# Substitutions in an antibody Fv against a four-helix bundle

The surface covered by this antibody Fv consisted of neighboring helices and their adjoining loops, with a hydrophobic patch bordered by charged, mostly acidic side chains. It belonged to a four-helix bundle protein from the Microgenomates group, possibly one domain of a longer chain. None of the binders was made or assayed, and every structure and binding effect described here was computed.

Target sequence: MISTKQRLEDRLPILLRSVVRLCKKYQTELIAKRIIPQLVASIGSIGANYQEATAAMSKKDFVKCLKIARKEARESIIWLEGMDELSDGADKQIPEITQEVKEVSYILTSIISKTES

Starting Fv: VH: EVQLQESGPSLVKPSQTLSLTCSVTGDSRRFRIWSWIRKFPGNKLEYMGYIFGNVFEYYHPSLKSRISITRDTSKNQHYLQLSSVTTEDTATYYCANGGGKYWGEGTLVTVSA VL: DIVLTQSPATLSVTPGDSVSLSCRASQSVSKYLHWYQQKSHESPRLLIKYASQRVSGIPSRFSGSGSGTDFTLSINSVETEDFGMYFCQQRKQSNITFGGGTKLEIK

The predicted pose of the binder on its target:
Amino acid sequence: MISTKQRLEDRLPILLRSVVRLCKKYQTELIAKRIIPQLVASIGSIGANYQEATAAMSKKDFVKCLKIARKEARESIIWLEGMDELSDGADKQIPEITQEVKEVSYILTSIISKTES
Amino acid sequence: EVQLQESGPSLVKPSQTLSLTCSVTGDSRRFRIWSWIRKFPGNKLEYMGYIFGNVFEYYHPSLKSRISITRDTSKNQHYLQLSSVTTEDTATYYCANGGGKYWGEGTLVTVSA
Amino acid sequence: DIVLTQSPATLSVTPGDSVSLSCRASQSVSKYLHWYQQKSHESPRLLIKYASQRVSGIPSRFSGSGSGTDFTLSINSVETEDFGMYFCQQRKQSNITFGGGTKLEIK
């Protein structure tokens, strides 16, 4: 059985690649151009902070890094909803990515809760 | 099933501030971009501007010094303020979502002395 | 600013006719061109997004084509409810703009 930590480590790079492919489709659309840098930055930060958590030297630092990753996941949903609104739900890729980010956020919440209890 | 409705005065005097409210009902949780558009006599449409949450905005350059678009998320409303109006601001005002699928019914605002 | 020029200004037709409405951009808007219908005393209704993508619920007799600077909205077999104003809109440049409109009226 793969731990939740190991599954996130595999999922987060895939998520980032999916977001980059999505963004390339819209990179010259006026409103999307203002959203894309924010979305890519926040998605990338999920992975970066998760990697920092796996290298943490204390329980406190581990939880801190995961809370930051979760904050970035929640921010990413805002950007994805803006992208989805522009296409009026016609791009199935967007709700699929949004659902994955929500699942990442739920997993991070579970890990935080178990660690703090 | 999202519905938008404009409200506010139908008559405003020159030099005053025009203030309109857009009330949003139905399942609007996925919408982050809120815009105002107006239609002048003679069927000319003008995109006035949009906001993306409380993060960034865009305003038509000719209106930039006089326009403000704001949002109250708790009331599910967004607002247009247009200062220093003249008779040239007489138009039907619409609110819409960013993608342009959902529009209010429009409200005619007349600016006259 | 990108100017969108719609032609003709007025198009008089009989129900059952097929028509094409033109929108020309002063510079390329790629595919970021949208079409709206506005009937008398109604709000604008989005018909076509991204030049050619019909919005859900819009009848199949409406179609869009073009890219860059030249765009067309086609209505195959006009119905009585189709009469009204048609506007194109571009969203590629920093200043979102509409065309001047084409009035589709009964002959």

Numbering runs sequentially along each chain and follows no antibody scheme. Binder residues carry the prefix VH or VL, and residues without a prefix belong to the target. Each variant was built on the best design so far, called the baseline, and compared with it.

## Methionine in place of VH Asn97

VH Asn97, in CDR-H3, formed a hydrogen bond with Glu85. Methionine in its place was predicted to diminish binding, and the baseline stood. The new side chain hardly reached Glu85, and VH Arg32 lost its salt bridge to Glu81. A thioether cannot donate a hydrogen bond as an amide does, which probably left the Glu85 carboxylate less well satisfied.

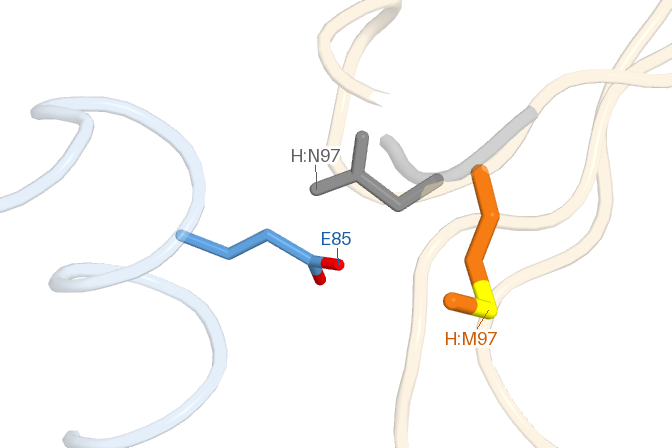
Methionine in place of VH Asn97 near Glu85, with the old side chain in gray, the new one in orange and target residues in blue. The close-ups each come from a single predicted structure, whose polar contacts are dashed; only those that persist from model to model count as bonds in the text.

## Arginine in place of VL Tyr32

In CDR-L1, VL Tyr32 lay against Thr28 and Glu29 and hydrogen-bonded to Thr28. The arginine substitution was predicted to diminish binding and was dropped. Arginine still rested on Glu29 but no longer engaged Thr28, suggesting that the flat ring fitted this target loop better than a flexible cation.

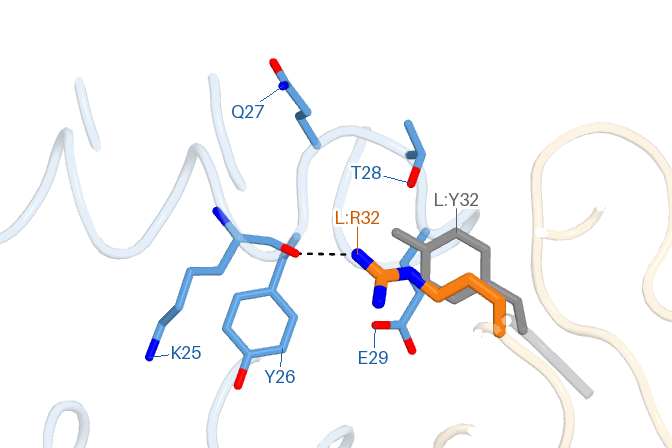
Arginine in place of VL Tyr32, beside the target stretch from Lys25 to Glu29.

## Arginine in place of VH Lys101

VH Lys101 of CDR-H3 packed against Asp88 and formed a salt bridge with it. Arginine here was predicted to boost binding, and this variant became the baseline. Both interactions survived, while VL Tyr50 gained a hydrogen bond to Glu29 and VL Lys49 shifted toward Asp88 and Ala90. The broad guanidinium group may have paired better with the carboxylate, although those neighboring adjustments could also have contributed.

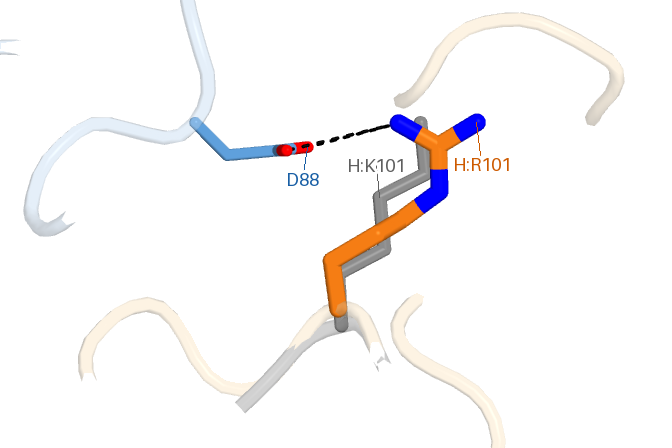
Arginine in place of VH Lys101, shown with Asp88.

## Glutamate in place of VL Ser94

VL Ser94, in CDR-L3, only grazed Leu30. With glutamate there, binding was predicted to diminish, so serine stayed. The glutamate packed against Leu30 and formed a salt bridge with Arg34, but VL Ile96 lost contact with Ile31, VH Ile33 with Gly82, and VL Tyr32 with the Lys25 backbone. In this setting the new ion pair apparently did not repay the disturbance elsewhere.

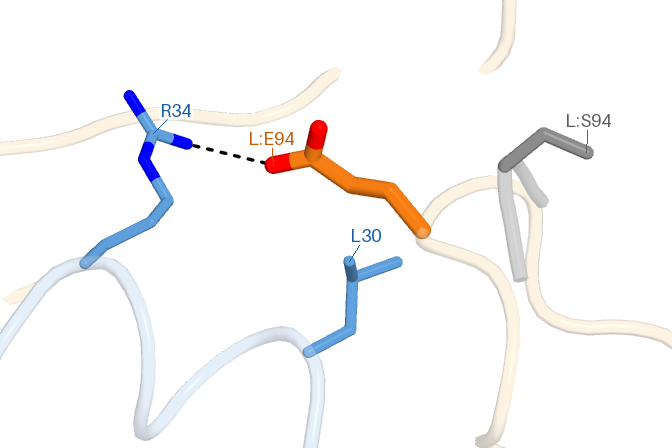
Glutamate in place of VL Ser94 near Leu30 and Arg34, with the old binder laid onto the new pose.

## Histidine in place of VH Arg32 and glutamate in place of VH Ile33

These CDR-H1 residues both hydrogen-bonded to Glu85 through their backbones. VH Arg32 also bridged to Glu81 and touched Ile78 and Gly82, while VH Ile33 packed against Ile31, Gly82 and Glu85. Together, the substitutions were predicted to diminish binding, and neither was kept.

Histidine offered Glu81 a hydrogen bond instead of a salt bridge, and glutamate retained only the Ile31 contact. Removing a positive charge and adding a negative one probably suited this acidic helix poorly, but the two effects could not be separated.

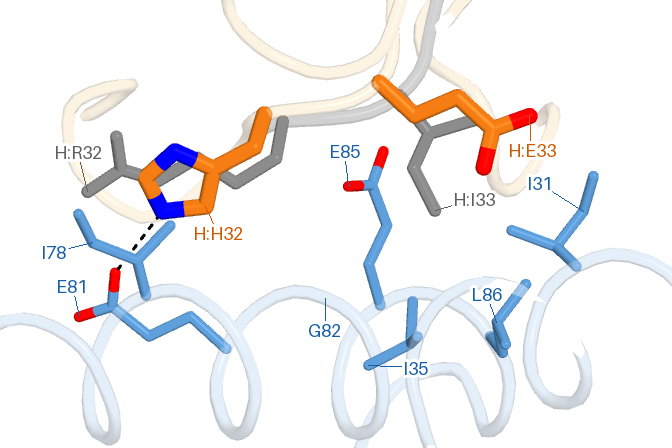
Histidine in place of VH Arg32 and glutamate in place of VH Ile33, facing Ile31, Ile78, Glu81, Gly82 and Glu85.

## Asparagine in place of VH Arg101

VH Arg101 lay against Asp88 and paired with its charge. The asparagine variant was predicted to diminish binding sharply, and arginine was retained. Asparagine still touched Asp88 and hydrogen-bonded to it, but the salt bridge was gone, as was the one from VL Lys49. Taken with the lysine result, this suggested a preference for a long, positively charged side chain here.

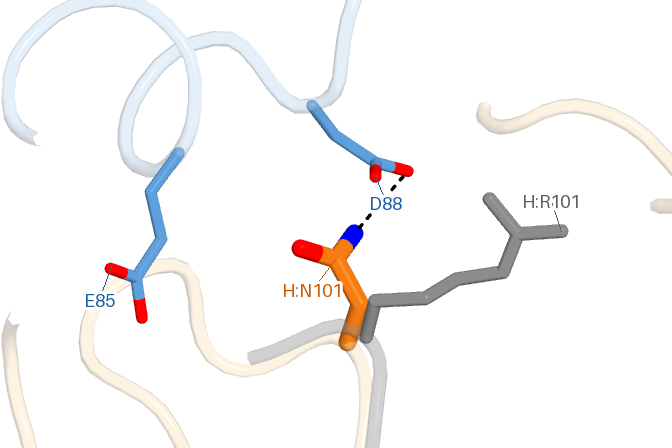
Asparagine in place of VH Arg101, shown with Glu85 and Asp88.

## Leucine in place of VL Ser94

Leucine replaced the serine that made only glancing contact with Leu30. This substitution was predicted to diminish binding and was set aside. The leucine did pack against Leu30, but VH Arg32 and VH Ile33 both lost contact with Gly82. As with glutamate, a closer fit to Leu30 may have come at the expense of the seating of CDR-H1.

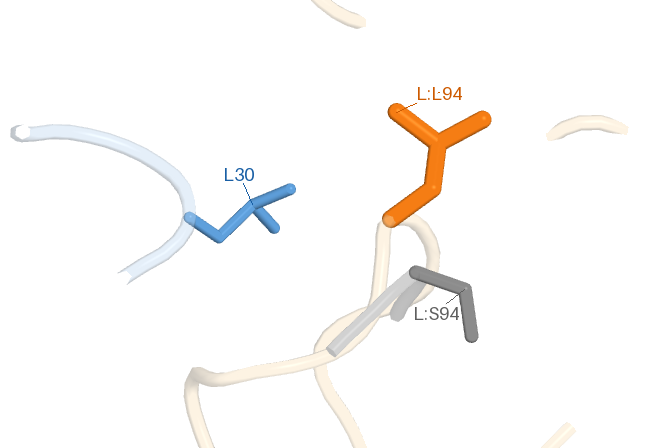
Leucine in place of VL Ser94, next to Leu30.

## Aspartate in place of VH Tyr58 and glycine in place of VL Gln93

Both original residues were peripheral: VH Tyr58 of CDR-H2 brushed Leu30 and Arg34, and VL Gln93 of CDR-L3 brushed Leu30. The pair of substitutions was predicted to boost binding, and both entered the baseline.

Aspartate remained only marginally in touch with Arg34, and glycine with Leu30, while VL Arg91 gained a salt bridge to Glu29. A negative charge near Arg34 or a more pliable CDR-L3 might have helped. The direct contacts explained little, and neither substitution could be credited alone.

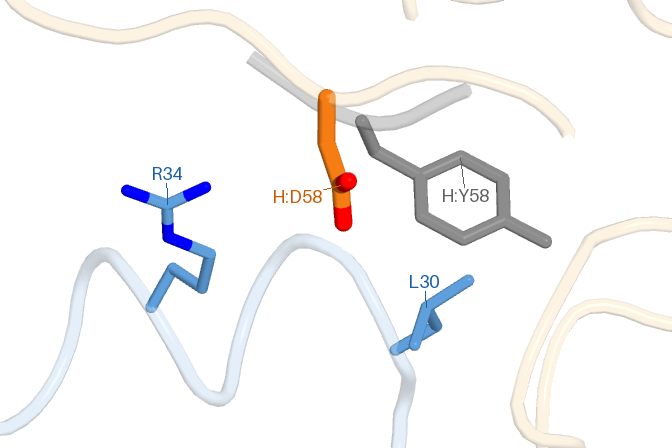
Aspartate in place of VH Tyr58, shown with Leu30 and Arg34.

## Serine in place of VH Gly99 and asparagine in place of VL Lys31

VH Gly99 of CDR-H3 was just within reach of Glu85 and Leu86, whereas VL Lys31 of CDR-L1 had no persistent target contact. Binding was predicted to remain essentially unchanged, and the baseline was kept. Serine packed against Leu86 and Asp88, and asparagine stayed clear of the target. There seemed to be room for a small side chain at VH position 99, though the pair brought no net benefit.

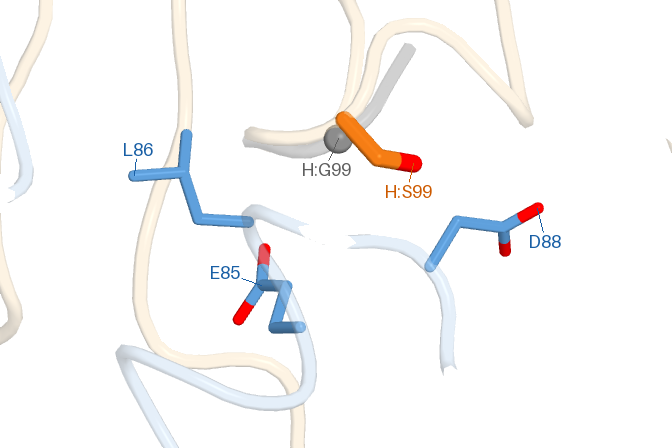
Serine in place of VH Gly99, near Glu85, Leu86 and Asp88.

## Arginine in place of VH Gly98 and methionine in place of VL Ile96

The backbone of VH Gly98 hydrogen-bonded to Glu85, and VL Ile96 of CDR-L3 packed against Leu30 and Ile31. This combination was predicted to diminish binding greatly and was discarded.

Arginine reached Glu29, Ile31 and Leu86, forming a salt bridge with Glu29, but the backbone bond to Glu85 disappeared. Methionine made no lasting contact, and the CDR-H1 contacts rearranged. Crowding by arginine, the loss of isoleucine's hydrophobic packing, or both could have been responsible.

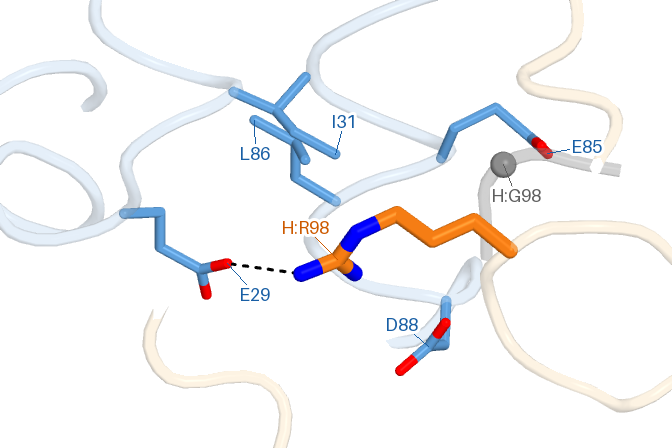
Arginine in place of VH Gly98, among Glu29, Ile31, Glu85, Leu86 and Asp88.

## Glutamate in place of VL Ser94, beside VL Gly93

VL Ser94 still barely met Leu30, but the baseline now contained VL Gly93 and VH Asp58. Here glutamate was predicted to leave binding about the same, and it was not adopted. It only skimmed Leu30 and formed no bridge to Arg34, and the contact losses seen earlier did not recur. Its effect apparently depended on the surrounding residues, although it helped in neither setting.

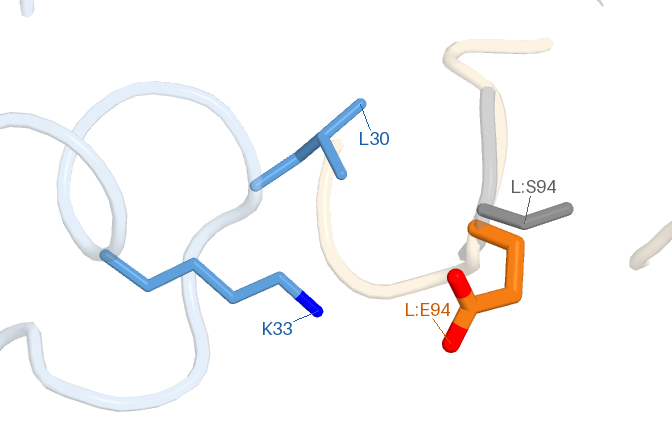
Glutamate in place of VL Ser94, shown with Leu30 and Lys33.

## Aspartate in place of VH Phe52

The ring of VH Phe52, in CDR-H2, sat against Ile35, Ile78, Trp79 and Gly82. Aspartate was predicted to diminish binding by a wide margin, so phenylalanine remained. The short side chain scarcely touched Ile35 and Trp79, and the salt bridge from VH Arg32 to Glu81 was lost as well. The likely cost lay in vacating a hydrophobic patch and putting a charge beside it.

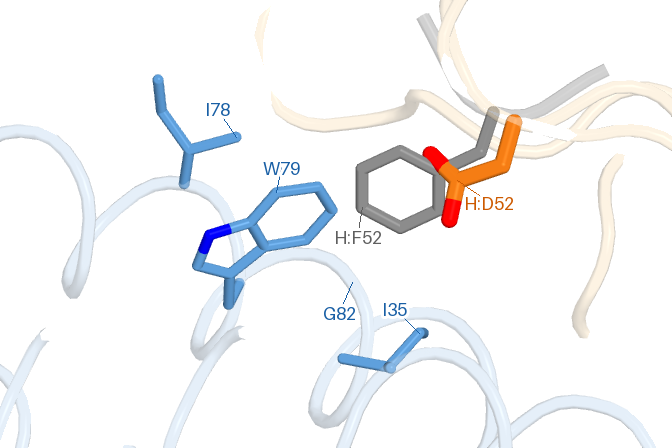
Aspartate in place of VH Phe52, facing Ile35, Ile78, Trp79 and Gly82.

## Serine in place of VL Arg91

VL Arg91 of CDR-L3 formed a salt bridge with Glu29, a hydrogen bond to the Leu86 backbone and a backbone-to-backbone bond with Leu30. Serine was predicted to boost binding and was carried into the baseline.

It preserved the Leu30 bond and both packed against and hydrogen-bonded to Glu29. VL Lys49 gave up its salt bridge to Asp88 and bonded to the Leu86 backbone instead, while VL Leu46 came against Asp88. The smaller residue may have let these framework positions settle more comfortably, outweighing the lost ion pairs.

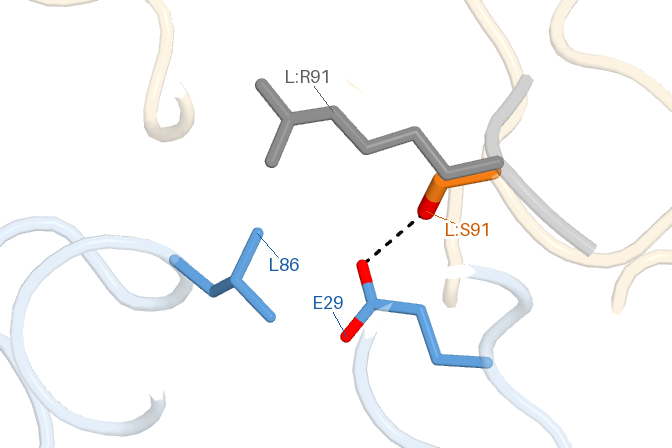
Serine in place of VL Arg91, shown with Glu29 and Leu86.

## Lysine in place of VL Tyr32

In this baseline, VL Tyr32 covered Thr28 and Glu29 and hydrogen-bonded to Thr28 and the Lys25 backbone. For lysine, the prediction was diminished binding, and tyrosine was kept. Lysine maintained the Lys25 bond and added a salt bridge to Glu29, but it let go of Thr28, as arginine had. Charge seemed a poor replacement for the ring's fit across the loop.

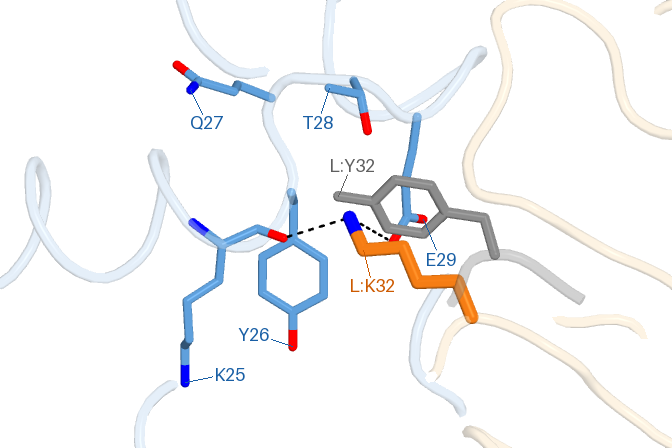
Lysine in place of VL Tyr32, along the target stretch from Lys25 to Glu29.

## Asparagine in place of VL Lys92

VL Lys92 of CDR-L3 rested against Thr28. No appreciable change in binding was predicted for asparagine, and the baseline stood. The amide hydrogen-bonded to Thr28, and the VL Gly93 backbone gained bonds to Thr28 and Lys33, but VL Tyr32 lost its own bond to Thr28. The gains and the loss may have roughly canceled.

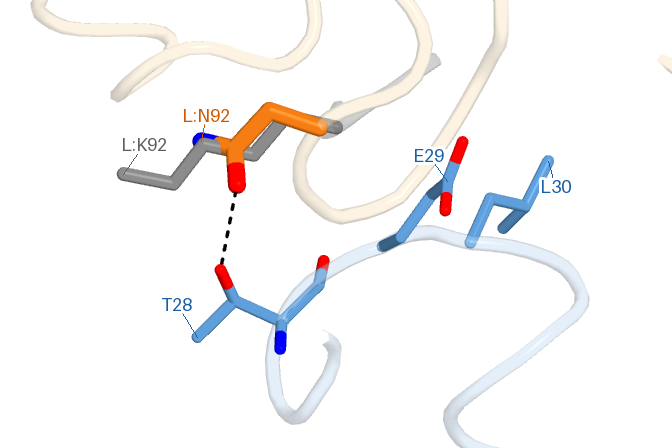
Asparagine in place of VL Lys92, beside Thr28, Glu29 and Leu30.

## The final design

The best design carried aspartate in place of VH Tyr58, arginine in place of VH Lys101, serine in place of VL Arg91 and glycine in place of VL Gln93. Its interface was modeled with confidence, and it was predicted to bind far better than the starting Fv.

Final Fv: VH: EVQLQESGPSLVKPSQTLSLTCSVTGDSRRFRIWSWIRKFPGNKLEYMGYIFGNVFEDYHPSLKSRISITRDTSKNQHYLQLSSVTTEDTATYYCANGGGRYWGEGTLVTVSA VL: DIVLTQSPATLSVTPGDSVSLSCRASQSVSKYLHWYQQKSHESPRLLIKYASQRVSGIPSRFSGSGSGTDFTLSINSVETEDFGMYFCQQSKGSNITFGGGTKLEIK

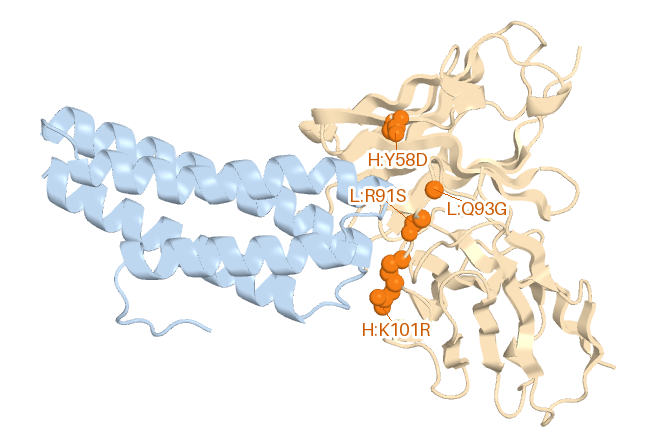
The final complex, with the target in pale blue, the binder in pale orange and side chains that differ from the start as orange spheres.

## What the predictions favored against this target

The predictions favored a large hydrophobic side chain, phenylalanine at VH position 52, over Ile35, Ile78, Trp79 and Gly82. Along the acidic edge they favored arginine at VH position 101 for Asp88 and a hydrogen-bond donor, VH Asn97, for Glu85. The best design also retained VH Arg32 opposite Glu81, backbone bonds to Glu85 from VH Arg32, VH Ile33 and VH Gly98, and VL Ile96 against Leu30, although these residues were only ever changed in pairs.

At the Thr28 and Glu29 loop, fit appeared to matter more than charge, with tyrosine preferred at VL position 32 and a small polar residue at VL position 91. Larger side chains at VL position 94 offered no advantage.

The predictions argued against placing a charge on the hydrophobic patch, neutralizing VH position 101, or giving up established packing and hydrogen bonds for an extra salt bridge. Several variants gained such a bridge and were still predicted to bind less well.